# Substitutions in a minibinder against ribosomal protein L11 methyltransferase

The binder covers a surface made of a helix, the strand beside it and a nearby loop, where acidic side chains surround small hydrophobic patches. This surface belongs to ribosomal protein L11 methyltransferase from a termite gut metagenome, and the sequence used may be a single domain of it. The binder is a miniprotein of 66 residues.

Target sequence: MNYLEFTFHTIPSTEIIHDVLSAVLGEVGFDSFMEHECGIKGYIPKEAFNKEAMEEALRDFPLDDVRISYIWQEAEDKDWNEEWEKNRQ

Starting binder: RRPRVRIVEYYVRVPGPLPPGRHNYPVRGPPDDVDPDRILNAIARPVRDDRGRYWLRFVLVVRLPQ

Predicted starting complex, target first:
Amino acid sequence: MNYLEFTFHTIPSTEIIHDVLSAVLGEVGFDSFMEHECGIKGYIPKEAFNKEAMEEALRDFPLDDVRISYIWQEAEDKDWNEEWEKNRQ
Amino acid sequence: RRPRVRIVEYYVRVPGPLPPGRHNYPVRGPPDDVDPDRILNAIARPVRDDRGRYWLRFVLVVRLPQ
């Protein structure tokens, strides 16, 4: 099963806003997130993706005065364990 | 429309390294003043302290009483 990779940008761009965005997206099926310049990358299985649910959650974002935009693409299966293994020291 | 919220940050000791980035780990060991029924969203990421010890940094979105 393939993933969708979303690249989210936030204005303003702060660690707390990225944390809250990740938490909100987790409620609509995203299962992992990576740091990205001025935002985050989020990953969701294609079969779990519901655009209307995601956009409603973004519309109801719990912090004031945050603008969120995104682009997306199909992502190849990445072995997150391989990346973790490379970073084990 | 949307509830007023409090953002709560805390750390939980873990035995070793975990995959980098933010993940939906189950909430563990929240501060005593957090009512579990008011937690709306949660996220955690692994961090390492100056002594090389491993932690999960949790961030919770908690609904305030209205």

Every structure and every change in binding described here is computed, not measured. Each mutant is made from the template, meaning the best design so far, and is compared with it.

## L18I

Binder L18 sits in a loop and has no steady contact with the target. Does the L18I mutant show enhanced predicted affinity over the template?

No, predicted affinity is diminished, and the mutant has no reliable pose on the target. Contacts do not explain this, though isoleucine branches closer to the backbone than leucine and might alter the loop. The starting design remains the template.

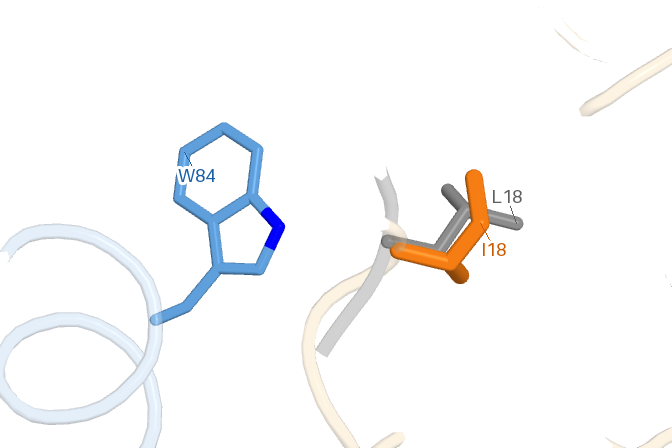
L18I laid onto the template's pose near target W84, with the old side chain in gray, the new one in orange and target residues in blue. Dashes in these pictures mark polar contacts in a single prediction; a bond that most other predictions lack is treated as absent in the text.

## R22V

In the same loop, binder R22 packs against target H18, D19, S22 and F33. It also forms salt bridges with target D19 and E35, and its backbone hydrogen-bonds to that of target F33. Is it true that R22V would impair recognition of the target?

True, recognition is predicted to suffer, and the complex cannot be modelled with confidence. Valine has neither arginine's reach nor its charge, so it probably gives up the salt bridges and much of the packing. R22 stays.

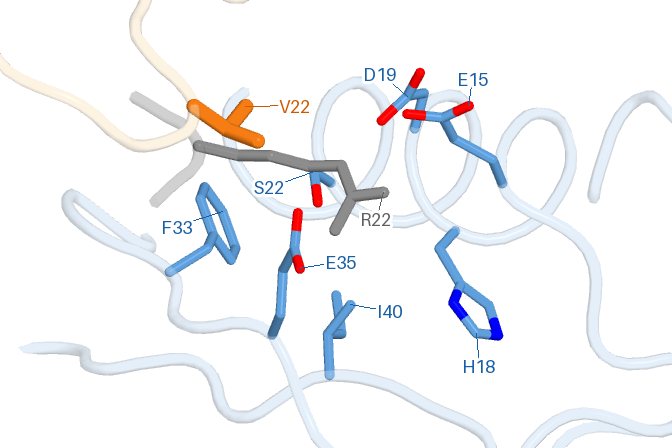
R22V shown with target H18, D19, S22, F33 and E35.

## N24P

Binder N24, further along the loop, hydrogen-bonds to the backbone of target F30. Would you estimate that N24P improves, impairs or maintains binding?

It improves predicted binding by a large margin. The hydrogen bond is gone, but the proline packs against target D31. Binder H23 now rests on target S32, and binder N41 reaches target E27. Proline restricts the backbone, so it may hold the loop in a shape that suits the target's strand. The N24P mutant becomes the template.

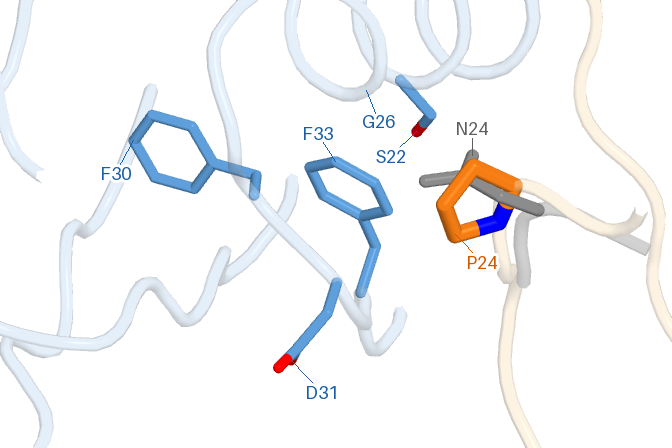
N24P shown with target G26, F30, D31 and F33.

## P17D

Binder P17 is a loop residue with no lasting hold on the target. For binding, is P17D an upgrade or a downgrade?

It is a large predicted downgrade, with no dependable pose. No lost contact accounts for it. Aspartate may loosen the loop, and it adds negative charge to a binder facing an acidic surface. The template keeps P17.

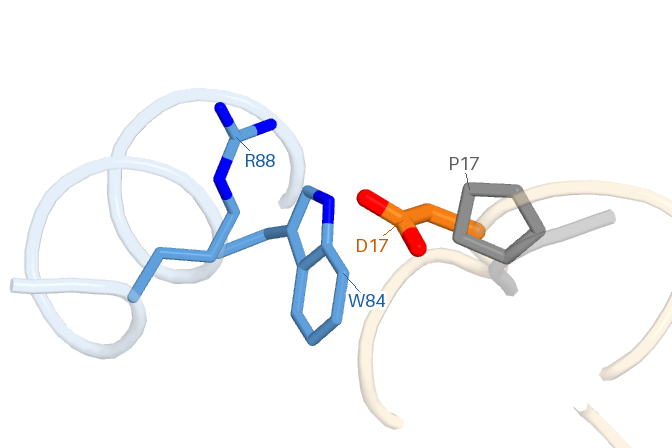
P17D laid onto the template's pose, with target W84 and R88.

## P24V

The template's P24 packs against target D31. Should the P24V mutant bind worse than the template?

Yes, it is predicted to bind far worse, and its position on the target becomes uncertain. Valine is nonpolar and similar in size, but lacks the ring that ties down the backbone. Since proline outperforms both asparagine and valine, that constraint seems to matter more than hydrophobicity alone. P24 is retained.

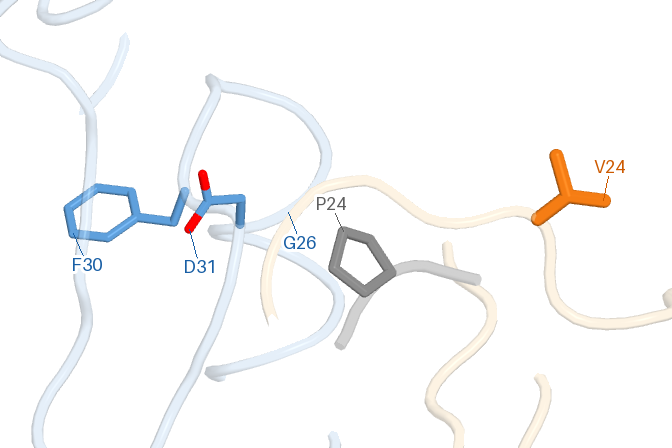
P24V laid onto the template's pose beside target G26, F30 and D31.

## R22D

Binder R22 lies against the target's helix and strand, pairing its positive charge with target D19 and E35. Does R22D weaken or strengthen the association?

It greatly weakens the predicted association, leaving no trustworthy pose. A short acidic side chain would forfeit both salt bridges and probably be repelled by the same carboxylates. The template is unchanged.

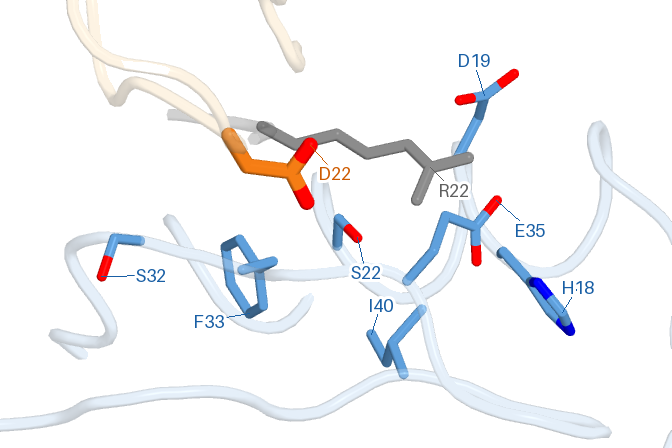
R22D laid onto the template's pose among target H18, D19, S22, F33 and E35.

## L40V

Binder L40, on the second strand, only grazes target E27. Does the L40V mutant show enhanced affinity in the prediction?

No, predicted affinity is sharply diminished. Valine grazes target E27 too, but the neighboring binder N41 stops packing against that residue. So small a change hardly explains so large a loss, and leucine may instead be supporting the binder's own structure. L40 stays.

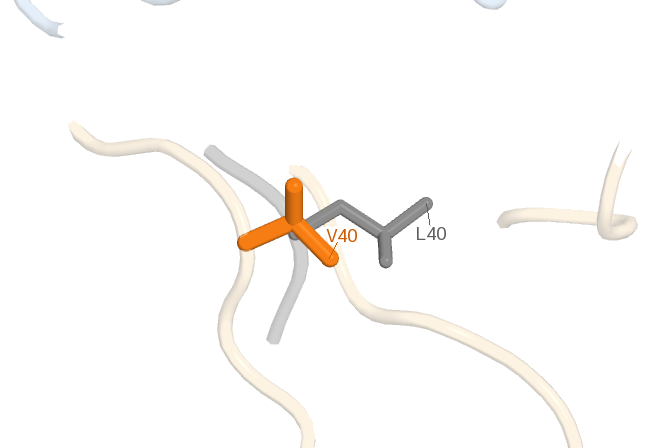
L40V, with no target residue close enough to be drawn.

## I7M

On the binder's first strand, I7 packs against V20 of the target's helix. Is it true that I7M would impair recognition?

True, modelled recognition is severely impaired, and no convincing pose emerges. Methionine is also hydrophobic, but it is longer and more flexible. The branched isoleucine probably both steadies the strand and fits this patch more closely. The template keeps I7.

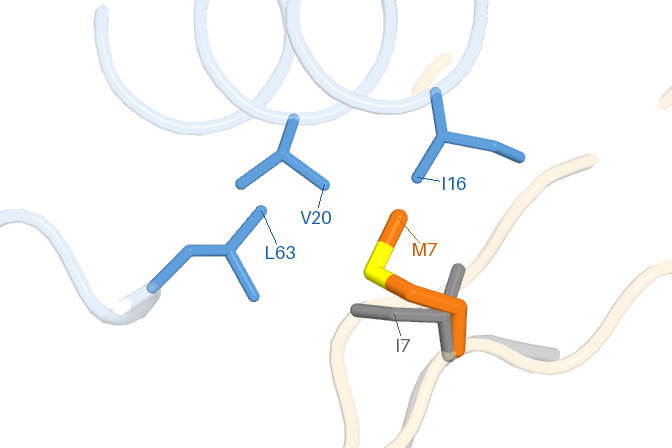
I7M laid onto the template's pose near target I16, V20 and L63.

## N41H

Binder N41, on the second strand, packs against A23, V24 and E27 of the target's helix. Is N41H likely to improve, impair or maintain binding?

It improves predicted binding. Histidine packs against target A23 and V24, although the contact with target E27 is not seen in this model. Its flat ring may cover these small nonpolar side chains better than an amide does, while remaining polar enough for the acidic surroundings. The template now carries N24P+N41H.

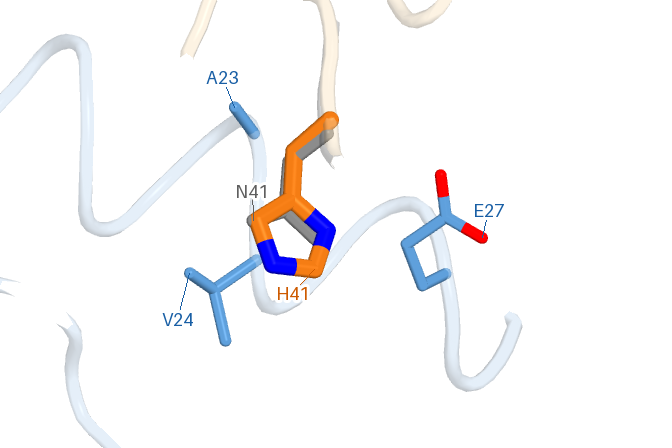
N41H shown with target A23, V24 and E27.

## L40Y

Next to that histidine, binder L40 has only a glancing contact with target E27. Is L40Y an upgrade or a downgrade for binding?

It is a steep downgrade in the prediction. Tyrosine merely brushes target E27 and P62, while binder R2 loses its packing against target P62. The added bulk brings no firm contact. With both a smaller and a larger side chain faring badly, leucine's particular shape may be what counts. The substitution is dropped.

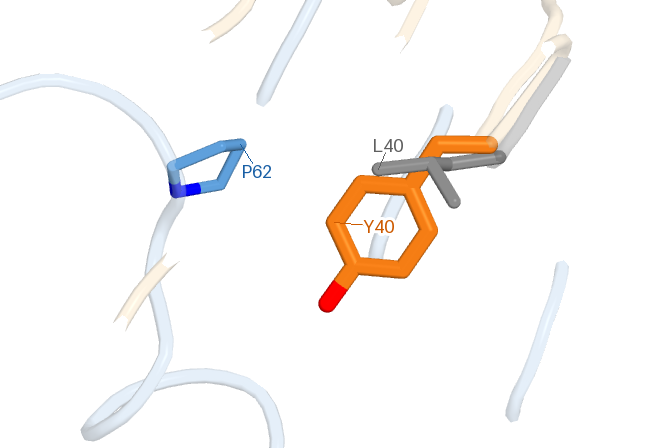
L40Y shown with target P62.

## I43V

Binder I43, also on the second strand, packs against target D19, S22 and A23 in the helix and target F33 in the strand. Should the I43V mutant bind worse than the template?

Yes, it is expected to bind much worse. Valine keeps the helix contacts but no longer reaches target F33, and binder R2 stops packing against target P62. The extra carbon of isoleucine probably fills the space between helix and strand. I43 stays.

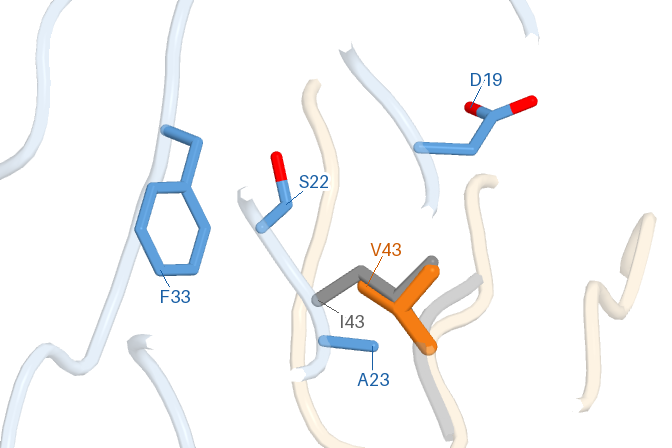
I43V shown with target D19, S22, A23 and F33.

## L40H

Binder L40 remains at the fringe of the interface, scarcely meeting target E27. Does L40H weaken or strengthen the association?

It weakens the computed association considerably. Histidine makes the same faint contact, so the interface offers no explanation. Valine, tyrosine and histidine all falling short suggests that leucine has a structural role within the binder. The template keeps it.

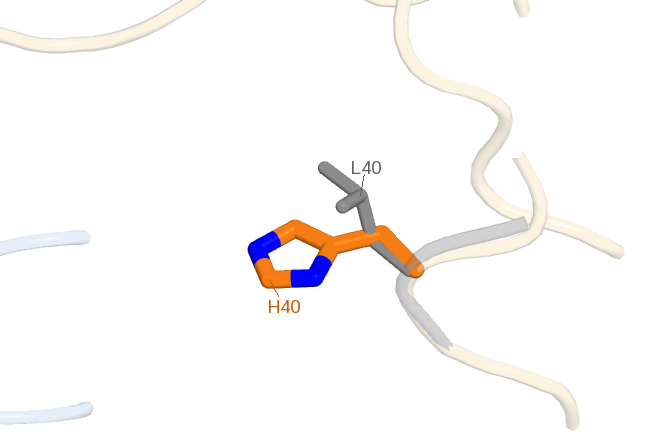
L40H, with no target residue near enough to appear.

## L18I with N24P+N41H

Binder L18 still has no steady target contact, but the template has changed since this substitution was first tried. Does L18I now show enhanced predicted affinity?

No, predicted affinity is greatly diminished. This time the mutant has a pose, in which isoleucine likewise makes no steady contact. A loss in both backgrounds points to an indirect effect, perhaps on loop shape. L18 is retained.

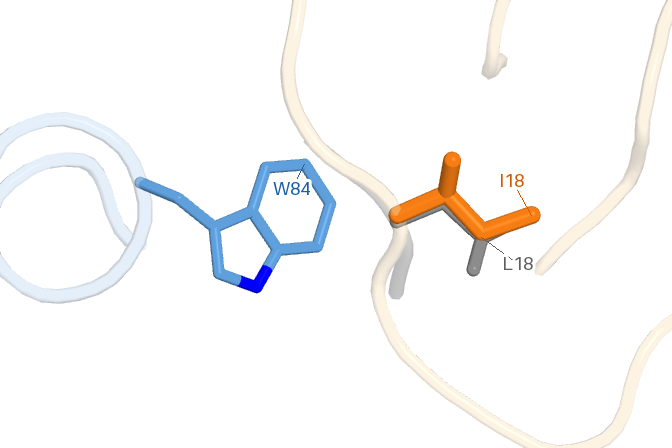
L18I shown with target W84.

## P20A

Binder P20, in the same loop, lightly brushes target M34. Is it true that P20A would impair recognition?

True, predicted recognition is strongly impaired. Alanine brushes target M34 as well, but binder E9 now lies close to the like-charged target D19. Removing the proline may relax the loop and let the binder settle less favorably. P20 stays.

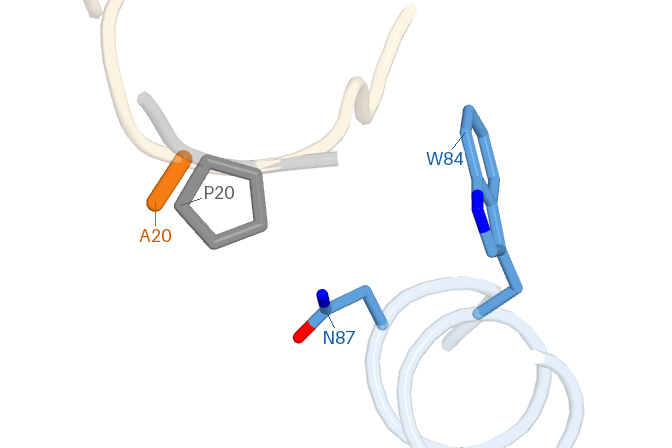
P20A shown with target W84 and N87.

## R22S

Binder R22 still supplies salt bridges to target D19 and E35, along with packing that extends from target H18 to F33. Would you expect R22S to improve, impair or maintain binding?

It impairs predicted binding heavily, and the mutant cannot be placed with confidence. Serine can form hydrogen bonds, but it is uncharged and probably much too short to span this site. The template is unchanged.

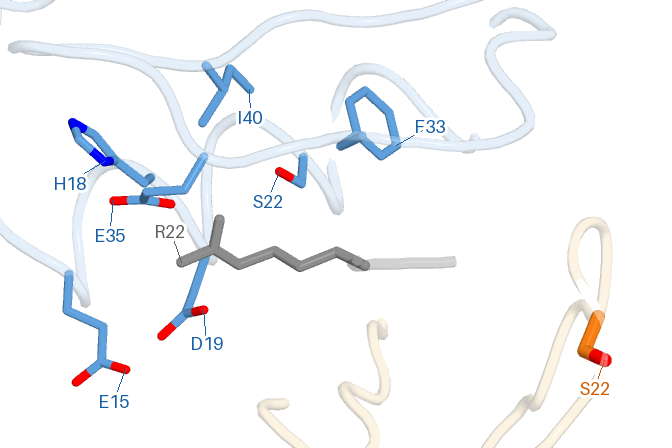
R22S laid onto the template's pose among target H18, D19, S22, F33 and E35.

## R45E

Binder R45, on the second strand, forms a salt bridge with target E15. For binding, is R45E an upgrade or a downgrade?

It is a predicted upgrade. The salt bridge disappears, and the glutamate sits near the like charges of target E15 and D19, so the contacts do not explain the gain. One possibility is that it relieves repulsion within this arginine-rich binder, while binder R57 continues to pair with both target residues. The template becomes N24P+N41H+R45E.

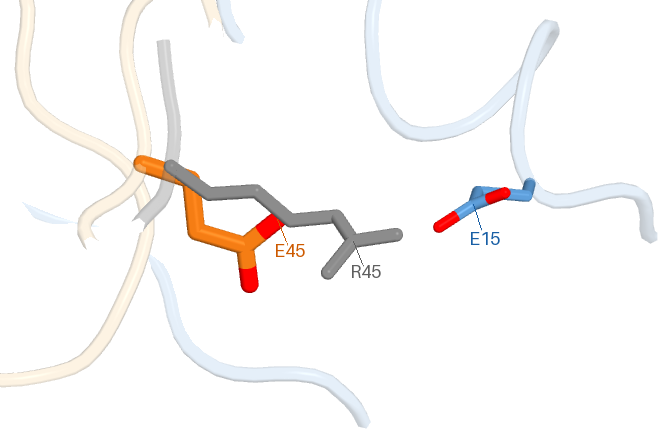
R45E shown with target E15.

## H23K

Binder H23, between R22 and P24 in the loop, packs against target S32. Should the H23K mutant bind worse than the template?

Yes, far worse by prediction, and no reliable pose is found. A positive charge might seem to suit an acidic target, but flexible lysine probably cannot replace the compact ring that rests on the target's strand. H23 is kept.

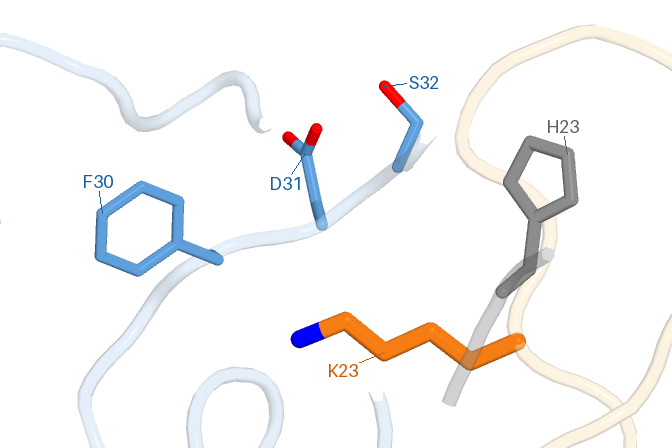
H23K laid onto the template's pose beside target F30, D31 and S32.

## R22L

Besides its salt bridges, binder R22 packs against target H18, D19, S22 and F33. Does R22L weaken or strengthen the association?

It weakens the predicted association drastically, and the pose becomes uncertain. Leucine offers nonpolar surface but cannot pair with target D19 or E35. Taken with valine, aspartate and serine, this suggests that the site needs arginine's length, its positive charge or both. R22 stays.

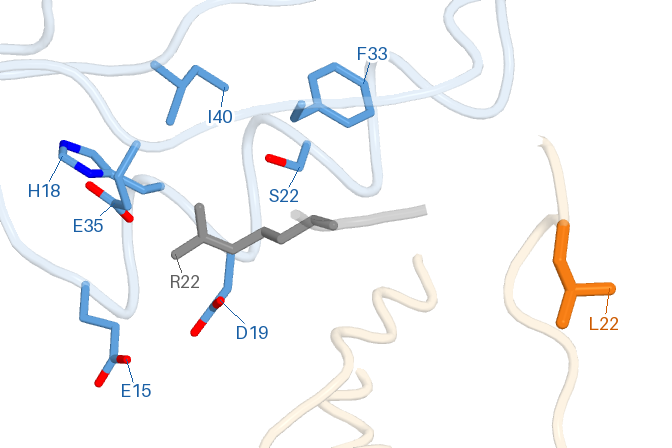
R22L laid onto the template's pose among target H18, D19, S22, F33 and E35.

## What the target wants from a binder

The best design is N24P+N41H+R45E. It is predicted to bind far better than the starting design, and its interface is modelled with confidence.

Final binder: RRPRVRIVEYYVRVPGPLPPGRHPYPVRGPPDDVDPDRILHAIAEPVRDDRGRYWLRFVLVVRLPQ

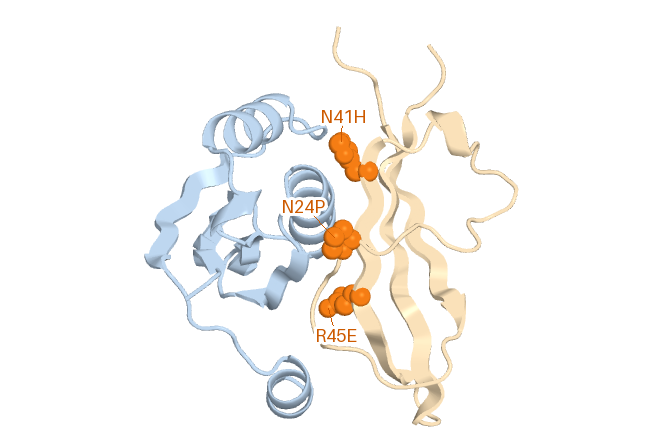
The whole final complex, with the target in pale blue, the binder in pale orange and the side chains changed by N24P+N41H+R45E as orange spheres.

The predictions favor a well-defined binder loop against the target's helix and strand. Binder R22 anchors it through packing, salt bridges to target D19 and E35, and a backbone hydrogen bond to target F33. Beside it, they favor the ring of binder H23 on target S32, and proline at binder position 24, which in the final model packs against target G26 and D31. Binder P20 rests on target W84 in that model.

Along the target's helix, they favor closely fitting side chains. Binder I43 is long enough to reach target F33, and binder I7 now packs against target I16. Binder H41 covers target A23, V24 and E27, and in the final model also hydrogen-bonds to target E27. Other contacts come from positions never varied: binder R57 pairs with target E15 and D19, binder R2 pairs with target D64, binder V59 packs against target D19, and binder V61 against target V20 and P62.

The predictions disfavor replacing binder R22 with shorter neutral or acidic residues, removing the loop prolines at binder positions 17, 20 and 24, and even mild changes to binder I7 or I43. They also favor keeping binder L18 and L40, although neither has much contact with the target. Positive charge is not favored everywhere on this acidic surface: histidine is predicted to do better than lysine at binder position 23, and glutamate better than arginine at binder position 45.